User: The target is an XkdN-like phage protein from Enterococcaceae, and the chain shown may be one domain of it.
Target: MNIKSFMMEVVGDTKEVKLDRFEEPFVIEAISETENDRLKKVHTTKRRSKAGNTVKDLDTDKYGDALLARCVKTPDLQDAELQGYYKTEGSATDTLKAMLLAGEYANLTKEVLELNGFNESEDELKEEVKD
Starting binder, the first working design: SLEEKLEERIENYKEAMERLKNWDPNSGEDFLDVVQDAWEEIEETKKVIQELFERMPELEDELLKIIEELEEADDEALEIREEVLNQ

Predicted complex (target, then binder):
């Protein structure tokens, strides 16, 4: 076994997503598991009862929104001019939601899930609820 | 500001943890209420962090470090609870 054969730069696949209202396509990129884990950690709540029981609860809606905003590379959702146009300064997530029709947002979400290999991972988005 | 709100929440959860660490039967405070207050202050601090995480991406590493500290405090509160209830 050659351990160096497993030493590869982590570069996510990219894909163009053409939304007809925009002259240029959106570009999305798959994320690393390290970054995915960071997003899950931020959006997971750990609650304890007076009896000492532990319940972990992933906010799947906020996690999904964060995942989508993190995977969009074009346009740059951190661009100050873009955020200013939509009046969503400081929030890439709010900027993306302000830019898109509901169907466009859903389409982009499906493309991001497919690019990351999460097609059957609707269960993965829900996995933290079981803990 | 949300940053000032976070600083206030951090002071509050740390004060709640100190009350828990210093609790004794003569304090006049119900032990399980002190434990619950500590967990509630930890949760409220995390809620502010979640809002900042969305709005201030340049602080993500710092915010994740605070989340780790909150999880450590949460575990410590559980440890104290178990130790007291088993005595």
């Amino acid at each position: 076994m050659n351990i160096k054969s497993f030493m590869m730069e982590v570069v996510g696949d990219t894909k163009e997503v053409k939304l007809d209202r925009f002259e240029e396509p959106f570009v999305i990129e798959a994320i690393s598991e390290t970054e995915n884990d960071r997003l899950k950690k931020v959006h997971t709540t750990k609650r304890r009862s007076k009896a000492g029981n532990t319940v972990k609860d992933l906010d799947t809606d906020k996690y999904g929104d964060a995942l989508l905003a993190r995977c969009v590379k074009t346009p740059d959702l951190q661009d100050a001019e873009l955020q200013g146009y939509y009046k969503t300064e400081g929030s890439a997530t709010d900027t993306l939601k302000a830019m898109l029709l509901a169907g466009e947002y859903a389409n982009l979400t499906k493309e991001v899930l497919e690019l990351n290999g999460f097609n059957e991972s609707e269960d993965e988005l829900k996995e933290e609820v079981k803990d | 500001s949300l940053e000032e709100k976070l600083e206030e929440r951090i002071e509050n959860y740390k004060e709640a943890m100190e009350r828990l660490k210093n609790w004794d039967p003569n304090s006049g405070e119900d032990f399980l209420d002190v434990v619950q207050d500590a967990w509630e202050e930890i949760e409220e601090t995390k809620k502010v962090i979640q809002e900042l995480f969305e709005r201030m991406p340049e602080l993500e590493d710092e915010l994740l470090k605070i989340i780790e500290e909150l999880e450590e405090a949460d575990d410590e509160a559980l440890e104290i609870r178990e130790e007291v209830l088993n005595q």
Structures and outcomes here are all computed by a structure prediction model, and no experiment has checked them.

User: Start with F53N. Phe53 is in helix 2 of the binder and rests against the target's Val42. Describe the change in predicted affinity resulting from this substitution.

Expert: Predicted affinity falls, and by a large margin, so Phe53 stays. With Asn53 the model no longer settles on a reliable placement of the binder, and no new contacts can be read. A likely reason is that asparagine is smaller and has no aromatic ring to lay against Val42.

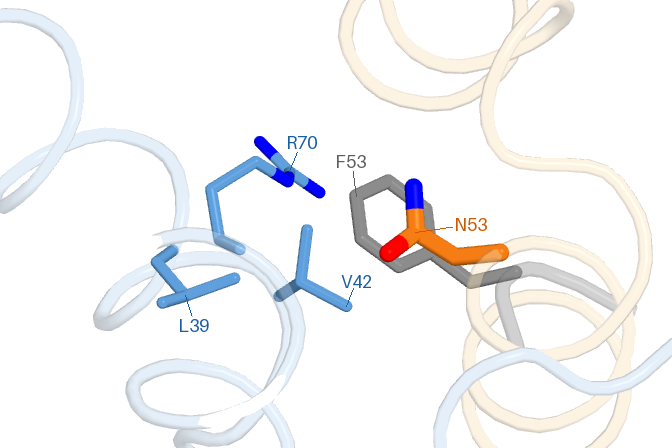
Close-up of F53N, with the old side chain in gray, the new one in orange and the target's Leu39, Val42 and Arg70 in blue. Here and below, any dashes link polar atoms that lie close in one sampled model; some don't hold up in repeat predictions, and the text doesn't count them.

User: Next is Q50L, also in helix 2. The side chain of Gln50 hydrogen-bonds to the backbone of the target's Val42. Describe the predicted binding consequence.

Expert: Decline, and a steep one. The working design is unchanged. The leucine variant has no dependable predicted pose. Leucine cannot form the hydrogen bond that glutamine makes, though whether that alone accounts for so large a fall is unclear.

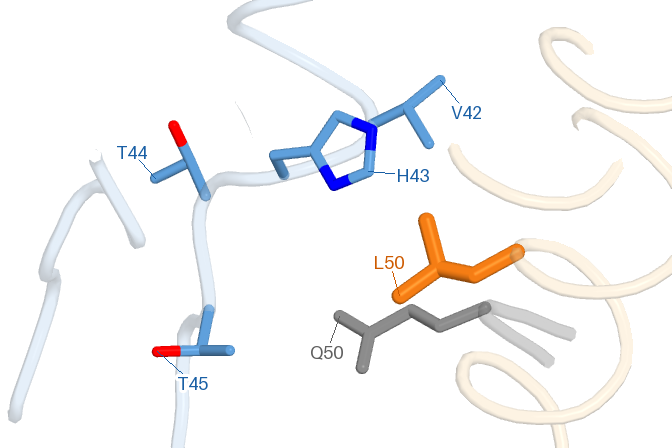
Close-up of Q50L beside the target's Val42, His43, Thr44 and Thr45.

User: Now helix 3. Glu60 forms a salt bridge with the target's Arg70, but it also lies near the target's Glu35, which has the same charge. Should E60L be avoided?

Expert: Yes, predicted binding drops sharply, and Glu60 is kept. The variant's position on the target can't be trusted, so there are no contacts to compare. Leucine has no charge to pair with Arg70, and that loss probably outweighs any relief from moving a negative charge away from Glu35.

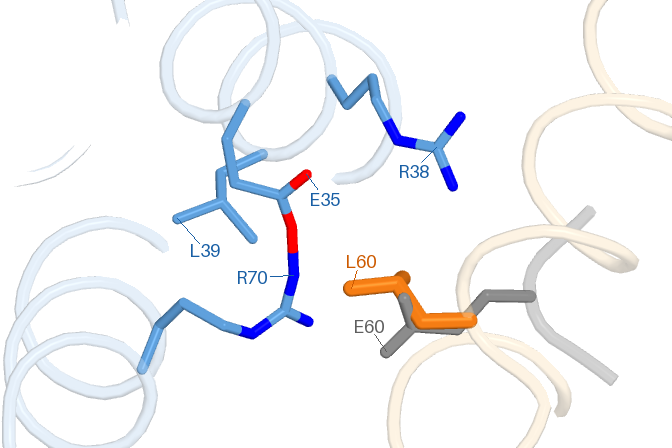
Close-up of E60L, with the variant laid onto the earlier design's pose, near the target's Glu35, Arg38, Leu39 and Arg70.

User: Back in helix 2, Glu43 makes only slight contact with the target's Thr45 and Lys46. Is binding to the target preserved in the E43I variant?

Expert: Preserved and improved, according to the prediction. E43I is carried forward. Ile43 now lies against the target's Arg47. Elsewhere, the binder's Lys46 gains a hydrogen bond to the backbone of the target's Lys41, and the binder's Arg81 gains one to the backbone of Ala51. Isoleucine probably helps by offering a greasy surface to the carbon chain of Arg47.

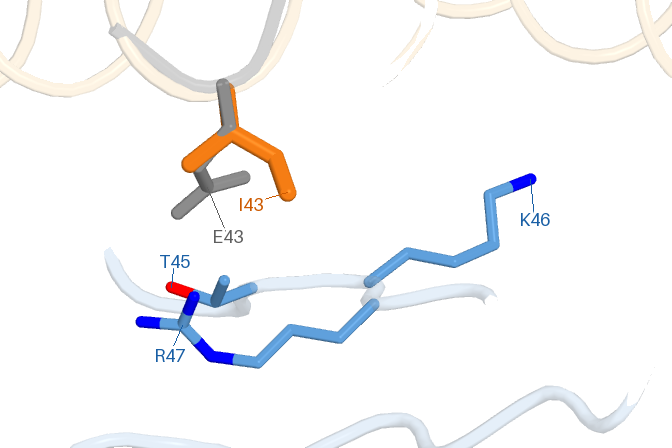
Close-up of E43I beside the target's Thr45, Lys46 and Arg47.

User: With Ile43 in place, take D74N in helix 3. Asp74 forms salt bridges with the target's Lys46 and Arg48 and also packs against Arg48. Assuming this variant were built, would it beat the working design at binding the target?

Expert: Probably not; it is predicted to fall far short. Asp74 remains. The model finds no trustworthy pose for the Asn74 variant. Asparagine is close to aspartate in size but carries no charge, so the likely cost is the pairing with two basic target residues.

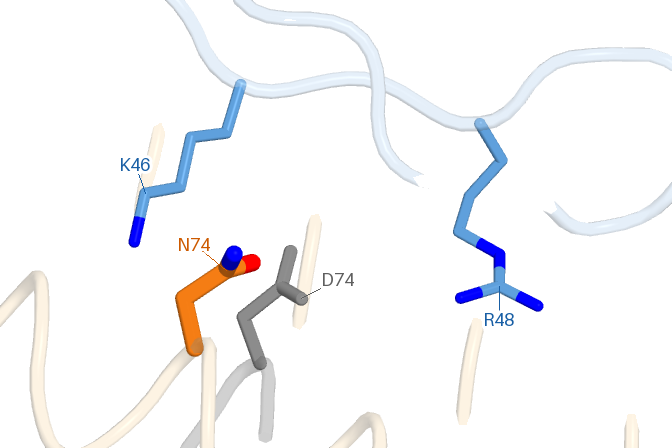
Close-up of D74N near the target's Lys46 and Arg48.

User: Position 50 again, this time Q50E. In the working design Gln50 packs against the target's Val42 as well as hydrogen-bonding to its backbone. Describe the change in predicted affinity.

Expert: Predicted affinity holds steady. The substitution is not adopted, and Gln50 stays. Glu50 still packs on Val42 but loses the hydrogen bond. Around it, the binder's Lys46 swaps a hydrogen bond to the backbone of Lys41 for one to the backbone of Val42, and Arg81 packs on Ala51. Glutamate is about the same size as glutamine and still polar, which may be why the change is tolerated.

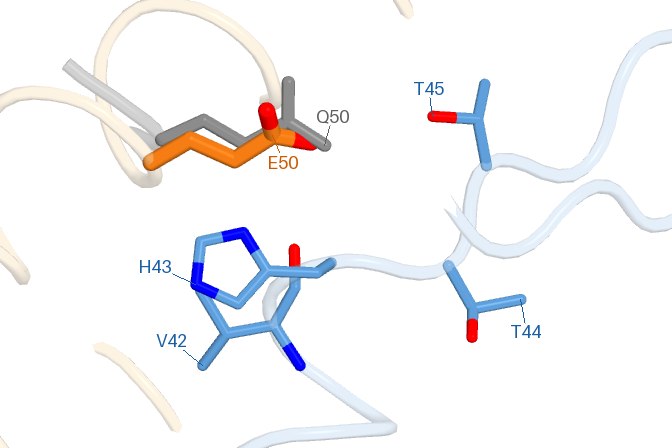
Close-up of Q50E beside the target's Val42, His43, Thr44 and Thr45.

User: Now a pair in helix 2, D33S/Q50Y. Asp33 forms a salt bridge with the target's Lys50, and Gln50 has the Val42 contacts just described. What is the predicted binding consequence?

Expert: Decline, again a large one. Neither substitution is kept. The predicted pose is too uncertain to show what Ser33 or Tyr50 would touch. Serine can't pair with the charge on Lys50, and tyrosine is much bulkier than glutamine. Either could hurt, but the pair doesn't show which does.

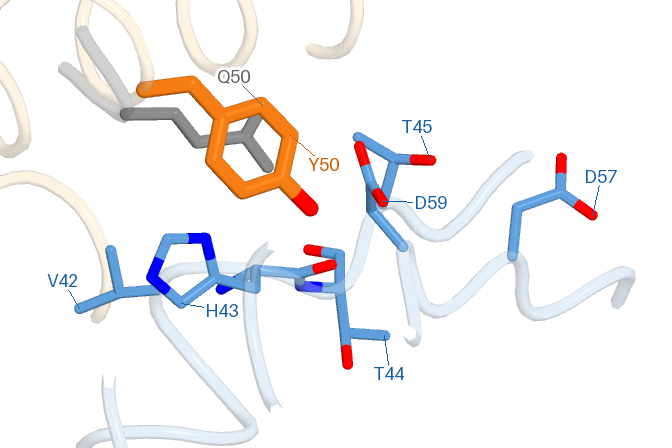
Close-up of Q50Y near the target's Val42, His43, Thr44, Thr45, Asp57 and Asp59.

User: Another pair, in helix 3: E60R/D74E. Glu60 bridges to the target's Arg70 with Glu35 nearby, while Asp74 bridges to Lys46 and Arg48. Should this combination be avoided?

Expert: Yes, predicted binding drops by a wide margin, and the working design keeps Glu60 and Asp74. No pose emerges with any confidence. Arg60 would put a positive charge where a negative one had faced Arg70, a plausible problem. Glu74 keeps its charge on a longer side chain, and its share of the loss can't be separated.

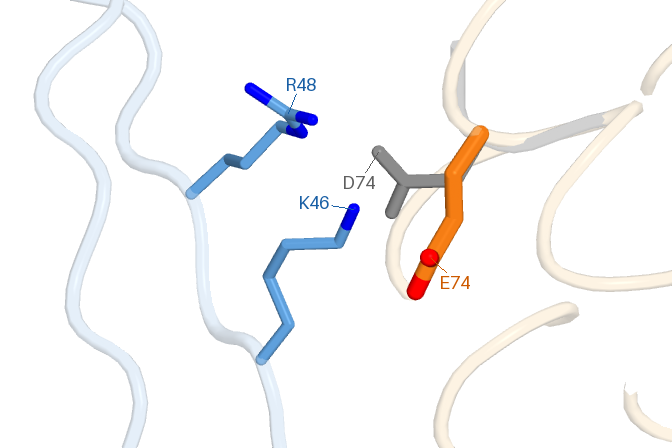
Close-up of D74E from the paired variant, laid onto the earlier design's pose, near the target's Lys46 and Arg48.

User: Q50L was first tried before Ile43 was present. Put it into the current working design, where Gln50 packs on Val42 and hydrogen-bonds to its backbone. Is binding to the target preserved?

Expert: No, it's predicted to be greatly reduced, as before, and Gln50 stays. The model again fails to place the binder reliably. Glu50 also gave up the hydrogen bond, yet at no predicted cost, so losing that bond is not a full explanation. More likely, this position needs a polar side chain.

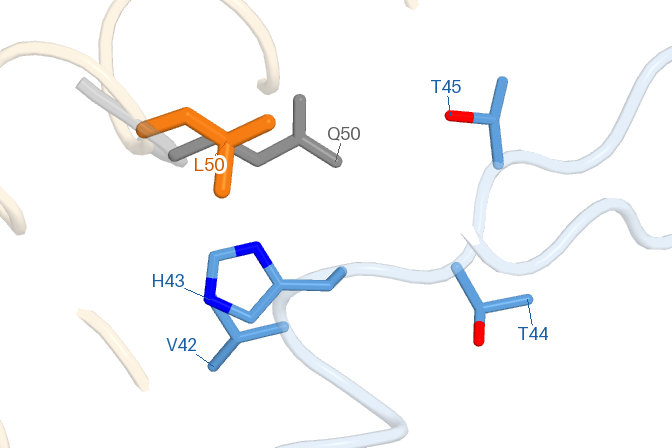
Close-up of Q50L in the design carrying Ile43, beside the target's Val42, His43, Thr44 and Thr45.

User: Consider L32F in helix 2. Leu32 packs against the target's Lys50. If the variant were built, would it beat the working design?

Expert: Probably not; it's expected to fall short, though not as badly as the variants that lose their pose. Leu32 is retained. Phe32 still packs on Lys50, so the listed contacts don't explain the decline.

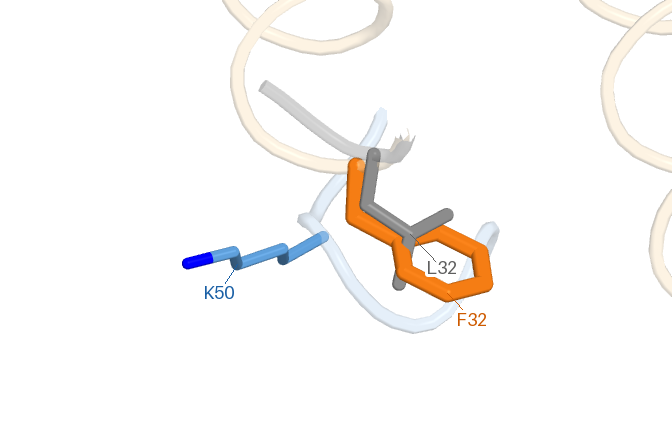
Close-up of L32F beside the target's Lys50.

User: Next is K46R/E71K. The side chain of the binder's Lys46, in helix 2, hydrogen-bonds to the backbone of the target's Lys41 and Thr44. Glu71, in helix 3, only grazes Lys41. How does predicted affinity change?

Expert: Predicted affinity falls heavily, and both original residues remain. The model gives no pose firm enough to read contacts from. Lys71 would bring a positive charge near the target's Lys41, which may be unfavorable. Still, the two changes came together, so neither can be singled out.

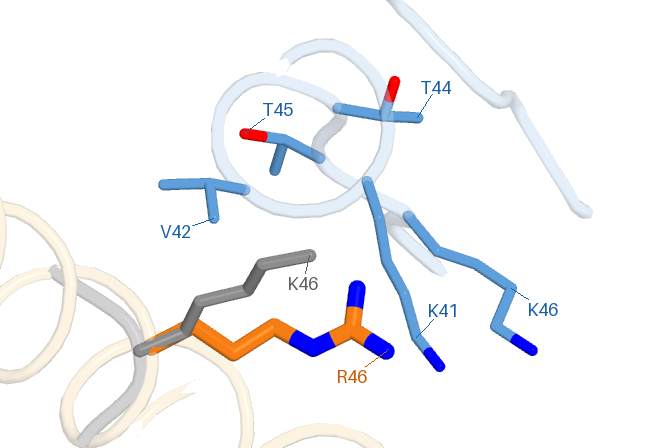
Close-up of K46R from the paired variant, laid onto the earlier design's pose, near the target's Lys41, Val42, Thr44, Thr45 and Lys46.

User: Return to Leu32 and its packing on the target's Lys50, now with L32Q. What is the predicted binding consequence?

Expert: Decline, a clear one, so Leu32 stays. Gln32 hardly reaches Lys50. Glutamine is more polar than leucine and may pack less well here, but Phe32 kept the contact and also lost ground, so contact with Lys50 can't be the whole story.

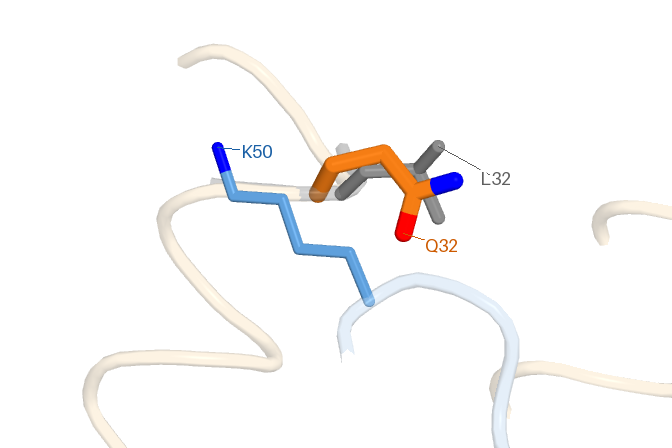
Close-up of L32Q beside the target's Lys50.

User: Two helix 3 leucines change together in L64F/L78A. Leu64 packs on the target's Arg38, and Leu78 on Arg48. Should the pair be avoided?

Expert: Not necessarily; it's predicted to be neutral. It isn't carried forward, however. Phe64 packs on both Arg38 and Lys41, and Ala78 still touches Arg48. Meanwhile Ile67 loses its packing on Lys41, and Glu68 loses a salt bridge with the same residue. These gains and losses may roughly cancel.

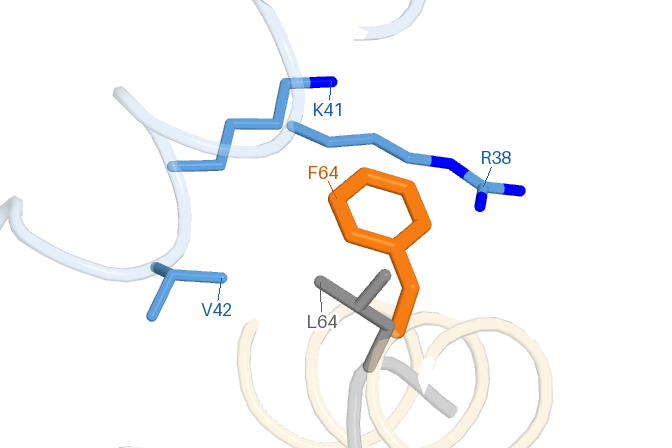
Close-up of L64F from the paired variant beside the target's Arg38, Lys41 and Val42.

User: Asp33 now changes alone, in D33F. It forms a salt bridge with the target's Lys50. Is binding preserved?

Expert: No, it's predicted to be reduced, and Asp33 stays. Phe33 finds no lasting contact with the target. Glu54 gains a hydrogen bond to Ser91, but Gln36 no longer packs on Lys50, Asp74 stops packing on Arg48, and Arg81 loses its hydrogen bond to the backbone of Ala51. Phenylalanine has no charge to offer Lys50, which probably contributes.

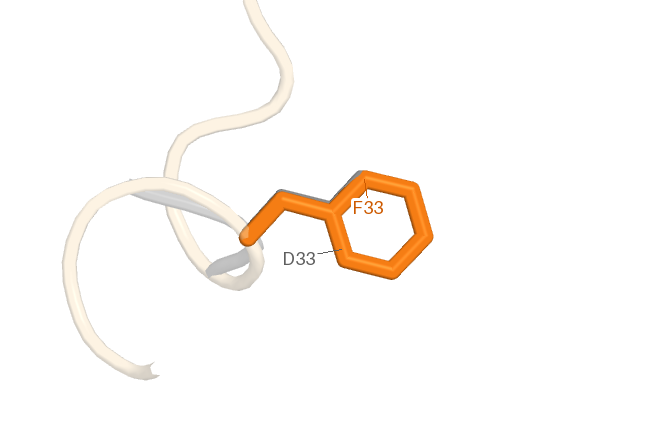
Close-up of D33F, with the old binder laid onto the new pose and no target residue close enough to be drawn.

User: Now two neighbors in helix 2, F53H/E54N. Phe53 packs on the target's Val42, while Glu54 lightly touches Gly90, Ser91 and Thr93. Would this variant beat the working design?

Expert: Most likely, yes, by the prediction, and both substitutions are carried forward. His53 still packs on Val42 and adds a hydrogen bond to the target's His43. The backbone of Asn54 hydrogen-bonds to Thr93. Nearby, Ile43 now packs on Thr45, while Gln50 packs on His43 and hydrogen-bonds to Thr45. Against that, Pro57 loses its packing on Gln78 and Glu68 its salt bridge with Lys41. Histidine may suit the site because it is both aromatic and polar, but the contribution of each substitution is unknown.

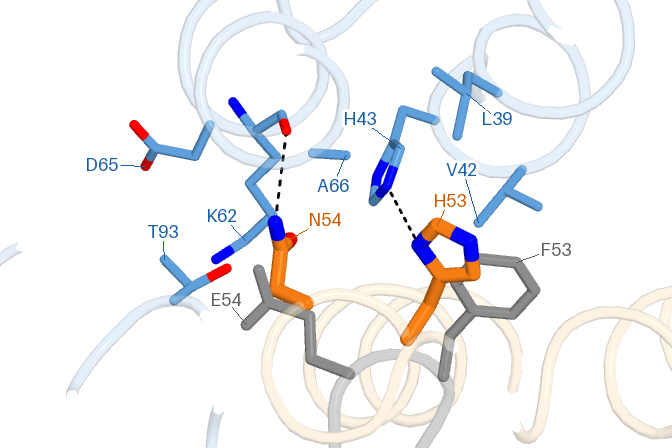
Close-up of F53H/E54N near the target's Leu39, Val42, His43, Lys62, Asp65, Ala66 and Thr93.

User: Beside them is Arg55, which packs on the target's Ser91 and shares a backbone-to-backbone hydrogen bond with Ala92. Describe the change in predicted affinity resulting from R55A.

Expert: Predicted affinity rises, and Ala55 joins the working design. Its listed contacts are the same as before: packing on Ser91 and the backbone hydrogen bond with Ala92. The contacts therefore don't explain the gain.

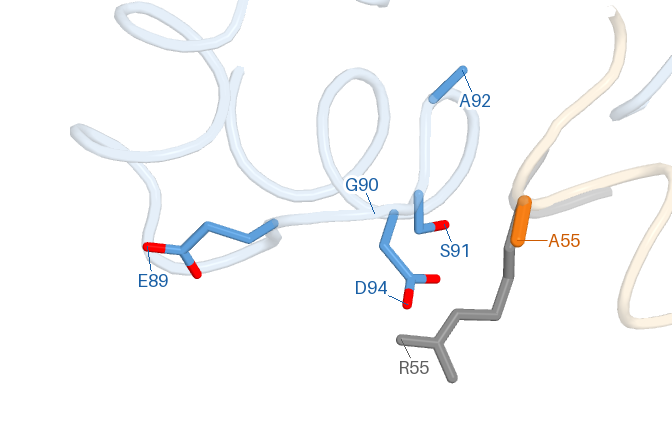
Close-up of R55A near the target's Glu89, Gly90, Ser91, Ala92 and Asp94.

User: Which design is best overall?

Expert: It is this last working design, the starting binder with E43I/F53H/E54N/R55A. It is predicted to bind far better than the start, and the model is confident in its interface.
Final design: SLEEKLEERIENYKEAMERLKNWDPNSGEDFLDVVQDAWEEIIETKKVIQELHNAMPELEDELLKIIEELEEADDEALEIREEVLNQ

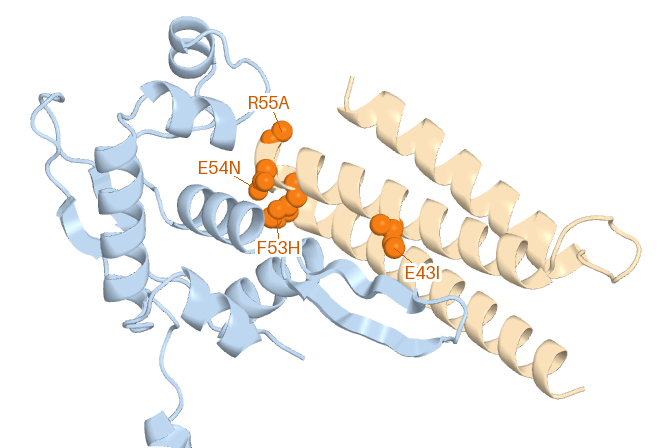
The whole final complex, with the target in pale blue, the binder in pale orange and the side chains that differ from the start shown as orange spheres.

User: What does this target want from a binder?

Expert: The predictions favor negative charge facing the target's basic patch. In the final design, Glu60 and Asp61 pair with Arg38, Glu71 with Lys41, Asp74 and Asp75 with Arg48, and Asp33 with Lys50. Removing the charge at 60 or 74 brought a large predicted loss, and D33F a smaller one. Positions 61 and 75 were never varied, and 71 changed only alongside 46.

The middle of helix 2 needs more varied chemistry. Position 50 favors a polar side chain: glutamine and glutamate score alike, while leucine fails twice. Position 53 favors an aromatic ring over asparagine, and histidine does well there, though only tested together with Asn54. Position 43 favors greasy isoleucine over glutamate, beside Arg47 and Thr45. At 55, alanine is preferred to arginine for reasons the contacts don't reveal. Lys46 reaches the target's backbone at Lys41 and Thr44, but its importance was never isolated.

Greasy contacts support these polar ones. Leu32 is better left alone, since both phenylalanine and glutamine do worse. Leu64 and Leu78 seem more forgiving, but they were only changed as a pair.

What to avoid, then, is neutralizing the acids at 33, 60 and 74, placing leucine at 50, or giving up the ring at 53 for asparagine. Keeping a contact is no guarantee either: Phe32 still packs on Lys50 and is nonetheless predicted to bind less well.